The target was a family 2 glycosyltransferase from a bacterium of the FCB group, possibly just one domain of the full protein. The site we followed combined a short strand, the loops at either end of it and parts of two helices.

The target sequence was: MNMALIIPAYNALSTLPRLLQNAGQIFDKRHILVIDDGSTDDTAAAALDAGANLIRHPQNRGKGAALRTGFNWALEQDYEAIITMDADGQHDEREIPKFLEAGETQTGAIIIGSRMDRPAGMPWHRRFSNRLTSRILSWRTGQHIRDSQCGYRFIRTEVLRQISLDTTRFQTESELLIKASINGFRIKSVPIRTIYTAPHSSMRLGADTWRFVVLMIKSMAWKSKKAGGGNQ

The binder was a nanobody, numbered here sequentially along its chain rather than by an antibody scheme, and it began as: QVQLQESGGGSVQAGGSLRLSCVASGSISGINYMDWYRQAPGKQRELVAGINIGGSKNYGDFVKGRFTISRDNAKNTVYLQMDSLKPEDTAVYYCAAVTILADGSYIFYWGHGTQVTVSS

Predicted complex (target, then binder):
Amino acid sequence: MNMALIIPAYNALSTLPRLLQNAGQIFDKRHILVIDDGSTDDTAAAALDAGANLIRHPQNRGKGAALRTGFNWALEQDYEAIITMDADGQHDEREIPKFLEAGETQTGAIIIGSRMDRPAGMPWHRRFSNRLTSRILSWRTGQHIRDSQCGYRFIRTEVLRQISLDTTRFQTESELLIKASINGFRIKSVPIRTIYTAPHSSMRLGADTWRFVVLMIKSMAWKSKKAGGGNQ
Amino acid sequence: QVQLQESGGGSVQAGGSLRLSCVASGSISGINYMDWYRQAPGKQRELVAGINIGGSKNYGDFVKGRFTISRDNAKNTVYLQMDSLKPEDTAVYYCAAVTILADGSYIFYWGHGTQVTVSS
Repeated sequence: MNMALIIPAYNALSTLPRLLQNAGQIFDKRHILVIDDGSTDDTAAAALDAGANLIRHPQNRGKGAALRTGFNWALEQDYEAIITMDADGQHDEREIPKFLEAGETQTGAIIIGSRMDRPAGMPWHRRFSNRLTSRILSWRTGQHIRDSQCGYRFIRTEVLRQISLDTTRFQTESELLIKASINGFRIKSVPIRTIYTAPHSSMRLGADTWRFVVLMIKSMAWKSKKAGGGNQ
Repeated sequence: QVQLQESGGGSVQAGGSLRLSCVASGSISGINYMDWYRQAPGKQRELVAGINIGGSKNYGDFVKGRFTISRDNAKNTVYLQMDSLKPEDTAVYYCAAVTILADGSYIFYWGHGTQVTVSS
């Protein structure tokens, strides 16, 4: 299967070099894309020095915007599937083979890493937030979603061809799940290990909660592309 | 999809010269500059030289006037003339291309690389 590794990054100089070194031992660097979302440190230089592909935004546009840039790149390069991975040092590169195997053996068009099976080291407020949003999204999609906030995902590019993403921040990862489900795509989970080294979180509780609420309200009007309409 | 093909690598004695070529093909509209990088075993890639569409050039500090980059826009080809080669110049040399999108984003593409070996 022709696959790419997609890594949205913002001010990730402290974690990105090690991530790319380790991922490059598992995944051909010619199929690794870093999207530097307008970093103010040397994140872009670190990606180039590691030999990864790079798209650089002129300014910060949000994780969802960086993901959309990576999705468009994967479609233009005719990849059949992608793996997304956060640049914050919390995703273990050794889990990449689990996504590869699950993509080959499971019927899911999206496979999400699940930290909730082994949540040791996750702060309680993140555990609560993850449980709540995962329950809401499971209800909204009619599918069992164990860890909706996990950015470690396998995605068949067939999904990306049939949906249009409109959001630009963290809610984009939820938008993807809702729109994929509306269009009949199956969503699966795989248990993963997570590296919890610092209390740093890129998710802003107040603003991202509001964006999630707005997304859920707007999603009530969305319709399947199979019925001749786009998402609305 | 941009495709980059390097050529001109090989083995040479210290003090010798080589000329590398990189041809860009495919979806090449919007290429704004092309670069040469190199990577010795166990080291990170480092910028050797770059040239933009207007002909402006930049060089890595280690070059010290020994290398010259040039561009043939009609052929979408970039050349690296390497003179006074040293054993420390032994590396895989990669061509890179940079395109600028309408939204101001930059896309970086890599070639496959060509080996340069400089014997003592």

Everything here was computed rather than measured: each complex was a predicted structure, and each effect on binding was judged by how that interface scored.

In the starting model, the binder's CDR3 ran along the target strand, with Y106 and F108 making backbone hydrogen bonds to target R56 and L54. Binder F108 also rested on L48 and L54, I107 lay against I55, and D103 formed a salt bridge with R61. From the framework, Q44 and R45 met target D49, while W110 covered L48 and G51. Each variant was built on, and compared with, the best design so far, which we call the template.

## Variant 1: G104L/Y106F

We began with G104L/Y106F, which scored far below the template. Binder G104 had only grazed target R56 and P58, and Y106 had held R56 through its backbone. The variant could not be placed reliably on the target. Leucine may have strained a turn that suited glycine, but the missing tyrosine hydroxyl could also have mattered.

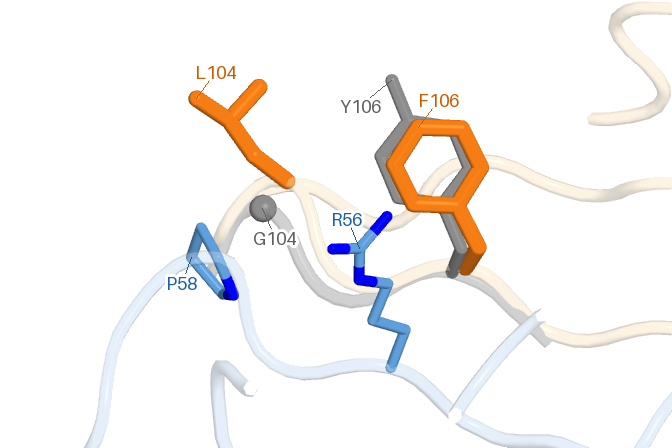
G104L and Y106F near target R56 and P58, with old side chains in gray, new ones in orange and target residues in blue. Only one of the repeated predictions is pictured each time, with dashes for its possible hydrogen bonds; the discussion ignores those that don't recur across predictions.

## Variant 2: F108Y

F108Y alone also fell far below the template. The binder's phenylalanine had sat on target L48 and L54, and with tyrosine no dependable complex emerged. A hydroxyl can be costly beside leucines, though the contacts did not establish that as the cause.

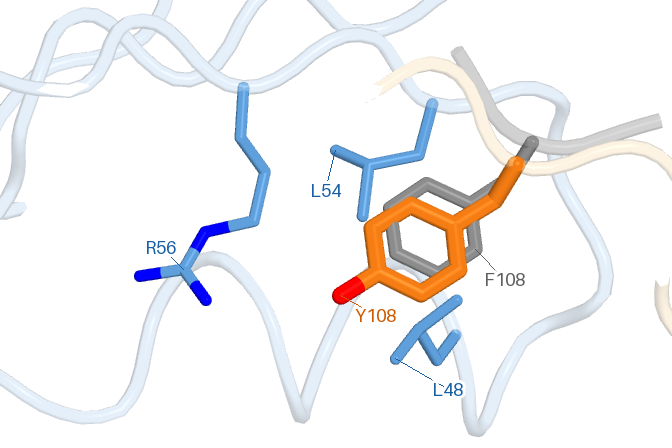
F108Y with target L48, L54 and R56.

## Variant 3: F108M

With F108M, the score was again far below the template's, and the binder's placement was uncertain. Methionine kept the position hydrophobic but gave up the flat, rigid ring. Hydrophobicity alone, it seemed, was not enough against target L48 and L54.

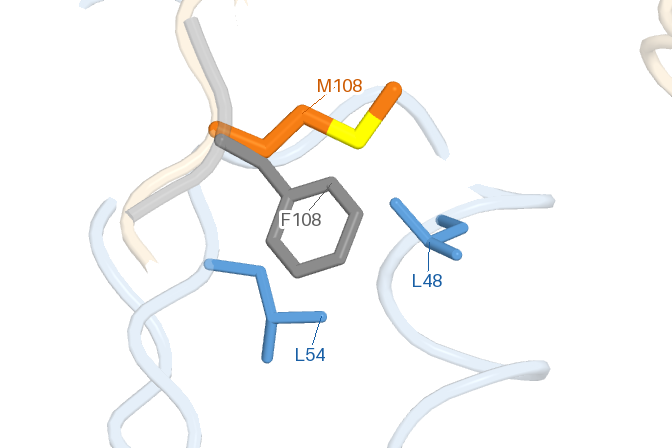
F108M beside target L48 and L54.

## Variant 4: D103L/G104A

The pair D103L/G104A landed far below the template. Binder D103 had met target R61 with both its charge and its backbone, and leucine could offer no salt bridge. Alanine, meanwhile, restricted the neighbouring backbone. No trustworthy pose remained, and the two effects could not be separated.

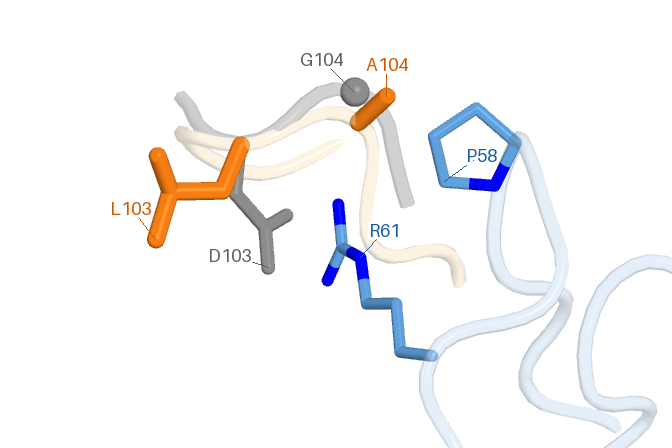
D103L and G104A near target P58 and R61, with the variant laid onto the earlier design's pose.

## Variant 5: D103G/F108Y

D103G/F108Y scored far below the template too, without a settled pose. It removed the binder's acid facing target R61 and altered the ring over L48 and L54. Since F108Y had already done this much damage alone, we learned little about position 103.

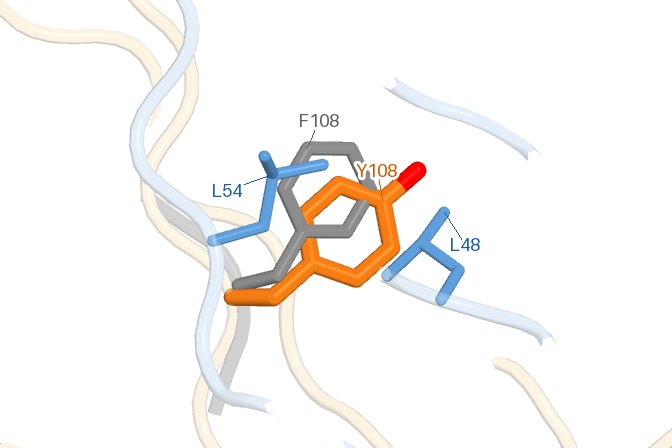
F108Y by target L48 and L54, with the variant overlaid on the earlier design's pose.

## Variant 6: L101Y/S105A/F108Y

L101Y/S105A/F108Y scored above the template and took its place. Binder L101 had made no consistent contact, whereas Y101 lay against target I55, T69 and E76 and hydrogen-bonded to E76 and the backbone of W73. Tyrosine suited this mixed surface, offering a ring for packing and a hydroxyl for polar partners.

Binder A105, like the serine before it, only brushed the target. Y108 kept the old contacts with L48 and L54 and added R56, while D103 lost its salt bridge. So tyrosine at 108 could be accommodated in the right company. Y101 was a plausible source of the gain, but no variant isolated it.

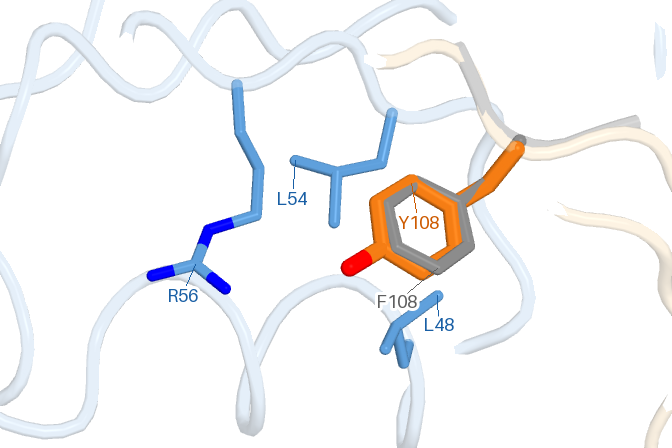
F108Y against target L48, L54 and R56.

## Variant 7: D103G/Y106E/I107Y

Next came D103G/Y106E/I107Y, far below the new template. These binder positions had supplied backbone bonds to target R61 and R56 and packing against I55. The larger ring at 107 may have crowded the strand, but with no reliable complex, any of the replacements could have been responsible.

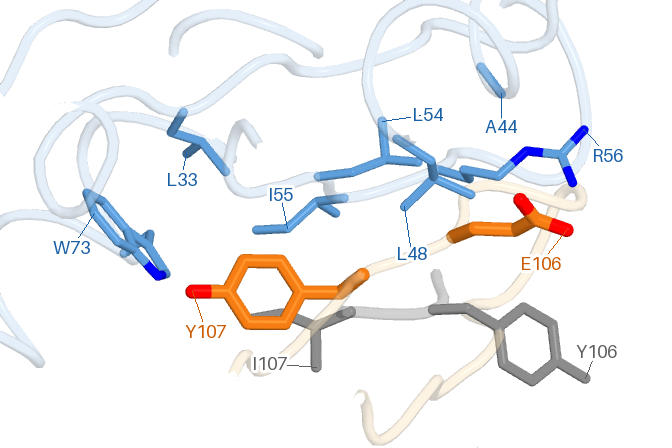
Y106E and I107Y among target residues including L54, I55, R56 and W73, with the variant set onto the earlier design's pose.

## Variant 8: Y106G/Y108P

For Y106G/Y108P, the score dropped far below the template's and the pose became uncertain. Both binder tyrosines had paired with the target strand, at R56 and L54. Proline lacks the amide hydrogen used in such pairing, and glycine loosens a strand, so either could have undermined it.

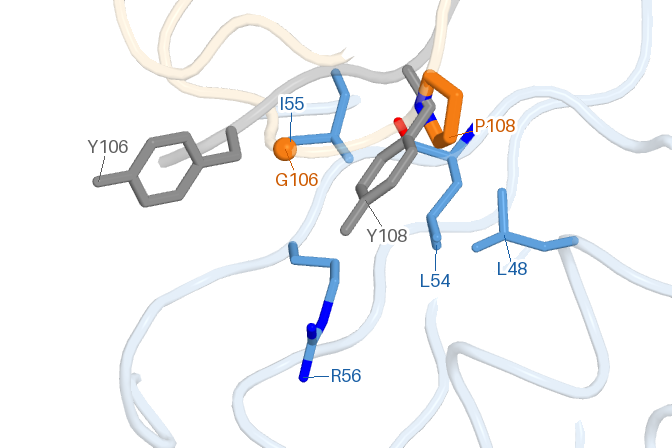
Y106G and Y108P along target L48, L54, I55 and R56, with the variant superposed on the earlier design's pose.

## Variant 9: Y106E

On its own, Y106E scored below the template. Yet the glutamate kept the backbone bond to target R56 and added a salt bridge to it, and binder D103 regained its bridge to R61. At the same time, binder Y101 lost its hold on I55 and E76. The new charge pairs apparently did not make up for that loss.

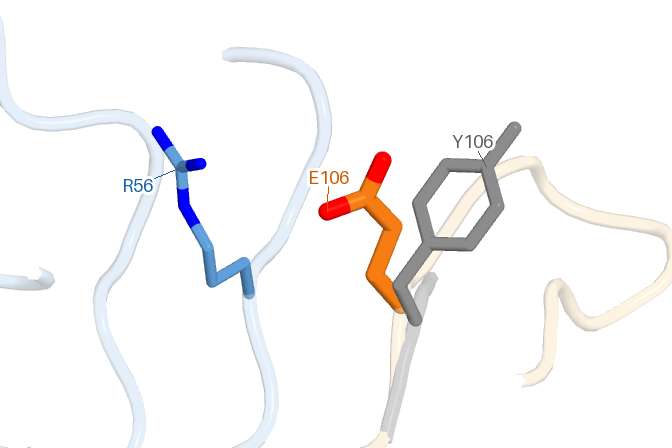
Y106E facing target R56.

## Variant 10: A102R

A102R lifted the score above the template's and was carried forward. The binder's alanine had had no lasting contact, but arginine reached the target helix, lying against N72 and forming a salt bridge with E76. As the only replacement, it earned the credit, probably by bringing a long, positive side chain to an exposed acid.

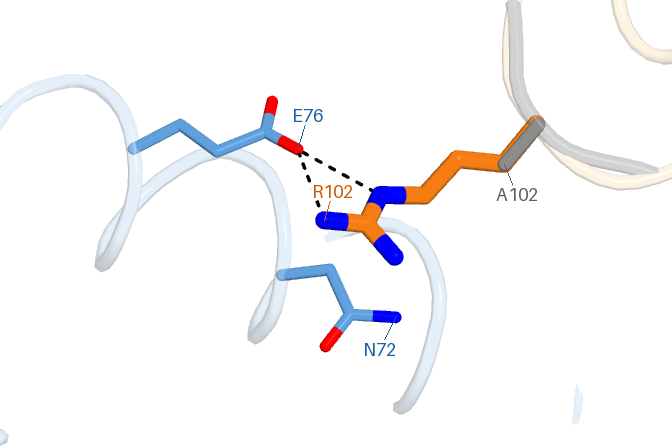
A102R with target N72 and E76.

## Variant 11: G104D/I107K

G104D/I107K came in far below the template, with no convincing placement. Binder G104 had skimmed target P58 and R61, and I107 had rested on I55. Aspartate may have suited the turn poorly despite the nearby arginine, and lysine put a charge where a hydrophobic contact had been.

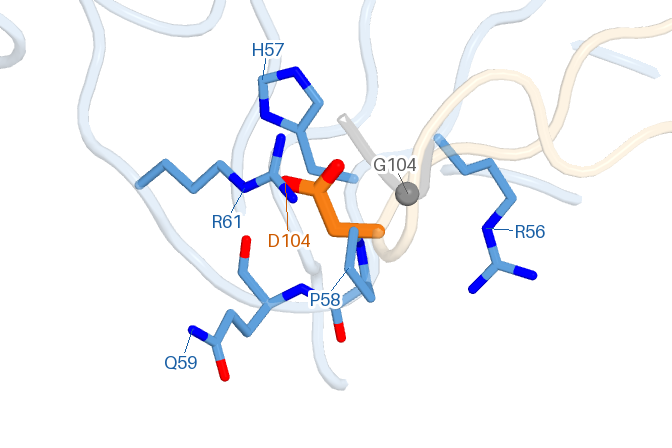
G104D near target R56, H57, P58, Q59 and R61, with the variant laid onto the earlier design's pose.

## Variant 12: G104P/Y106E

Combining G104P with Y106E left the score far below the template's. The light touch on target P58 and R61 and the backbone bond to R56 gave way to an uncertain pose. Y106E alone had preserved a defined complex on the previous template, so suspicion fell on the rigid proline.

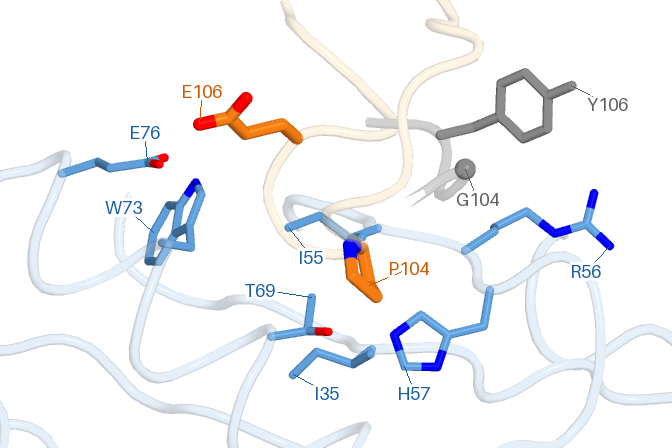
G104P and Y106E with target residues including I55, R56, H57 and W73, the variant overlaid on the earlier design's pose.

## Variant 13: R102T/I107V/Y108E

The triple replacement R102T/I107V/Y108E scored far below the template and yielded no dependable complex. It removed the binder's salt bridge to target E76, shortened the side chain on I55 and put an acid over L48 and L54. Each was a plausible cost, but their shares were unknown.

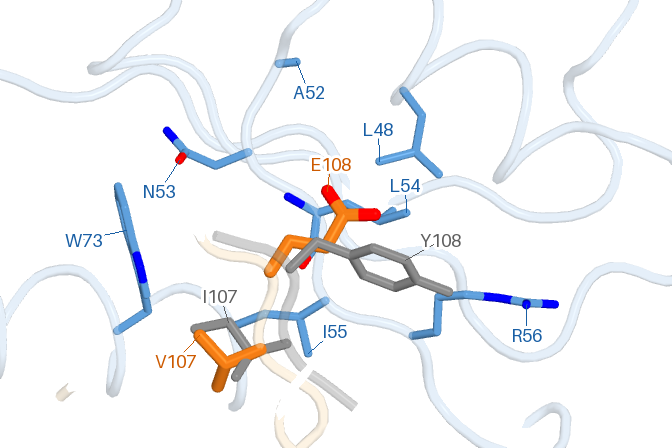
I107V and Y108E near target residues including L48, L54, I55 and R56, with the variant set onto the earlier design's pose.

## Variant 14: A105M

A105M, by itself, sent the score far below the template's. The binder's alanine had sat lightly against the target from I55 to P58, and methionine left the pose unresolved. Since both serine and alanine had fitted, the likely problem was size. A faint contact did not necessarily mean spare room.

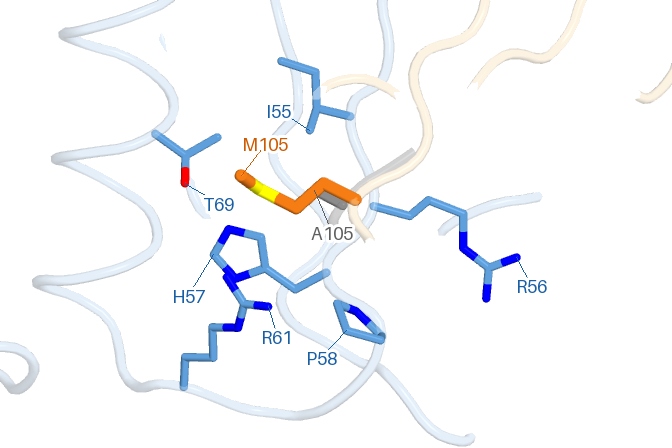
A105M among target I55, R56, H57, P58, R61 and T69.

## Variant 15: Y33R/Y106E

Y33R/Y106E scored above the template and replaced it. Binder position 33, in CDR1, made no regular target contact as either tyrosine or arginine. E106 kept the backbone bond to target R56, this time without a salt bridge. The contacts did not explain the gain. Unlike variant 9, this design carried both R33 and R102, so the effect of glutamate may have depended on its surroundings.

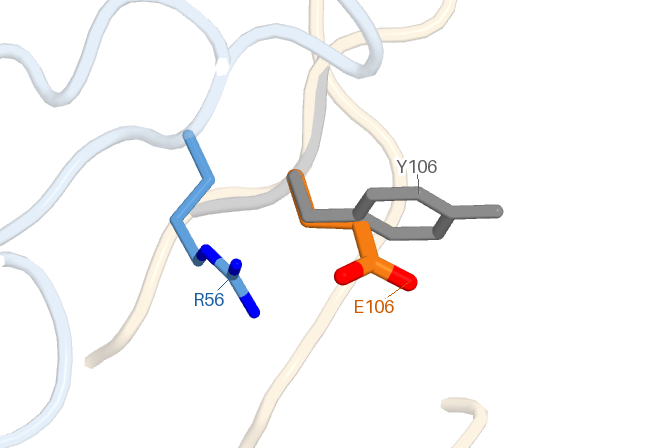
Y106E alongside target R56.

## Variant 16: Y101F/R102Y

With Y101F/R102Y, the design scored far below the template. Binder F101 still packed on target I55, T69 and E76, and added N72 and W73, but could not hydrogen-bond to E76. Y102 lost the salt bridge to that same acid and only grazed R61 and N72. In the framework, Y37 let go of target L48, and R45 of D49. Broader packing apparently could not replace the polar bonds to E76, though neither replacement was tested alone.

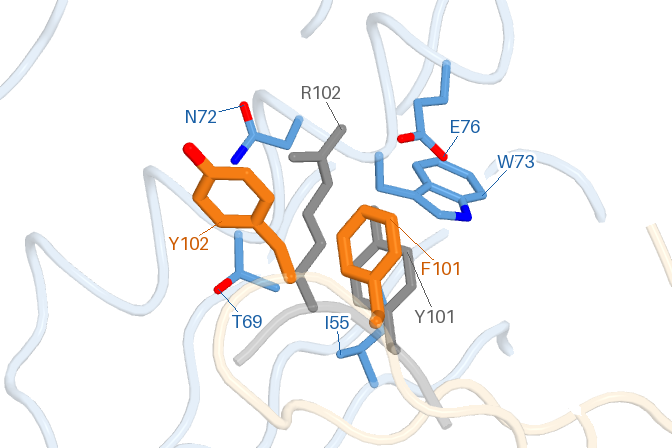
Y101F and R102Y with target I55, T69, N72, W73 and E76.

## What the predictions favored

The best design overall was variant 15, carrying Y33R/L101Y/A102R/S105A/Y106E/F108Y. It scored far above the starting nanobody, and its interface was predicted with confidence.

Its sequence was: QVQLQESGGGSVQAGGSLRLSCVASGSISGINRMDWYRQAPGKQRELVAGINIGGSKNYGDFVKGRFTISRDNAKNTVYLQMDSLKPEDTAVYYCAAVTIYRDGAEIYYWGHGTQVTVSS

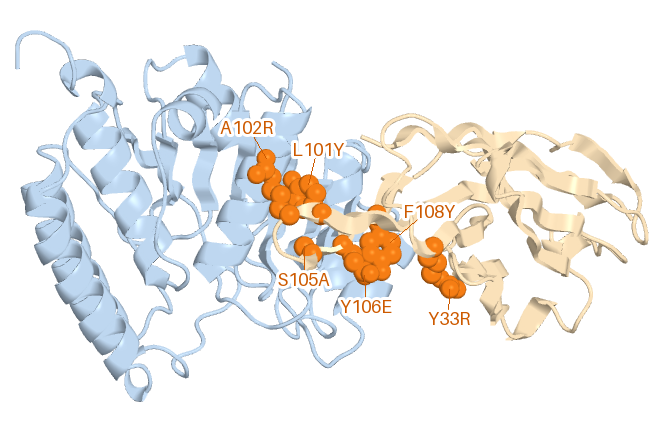
The final complex, with the target in pale blue, the binder in pale orange and side chains that differ from the start as orange spheres.

The predictions favored a CDR3 paired with the target strand through the backbones of binder positions 106 and 108. Position 106 accepted tyrosine or glutamate, depending on context, and 108 suited an aromatic ring over target L48 and L54. Binder I107 covered I55, and D103 held R61 through its backbone. Framework residues Y37, Q44, R45 and W110, never varied, supported the interface around target L48 to A52.

On the target helix, the models preferred polar partners for E76: a tyrosine at binder 101 that both packed and hydrogen-bonded, and an arginine at 102. Between these and the strand pairing, they favored a small residue at 105 and glycine at 104.

For predicted binding, the things to avoid were bulk at 105, a non-aromatic residue at 108 and the loss of the polar bonds to E76. Every variant that replaced D103, G104 or I107 also scored far below its template, although those positions were only ever changed alongside others.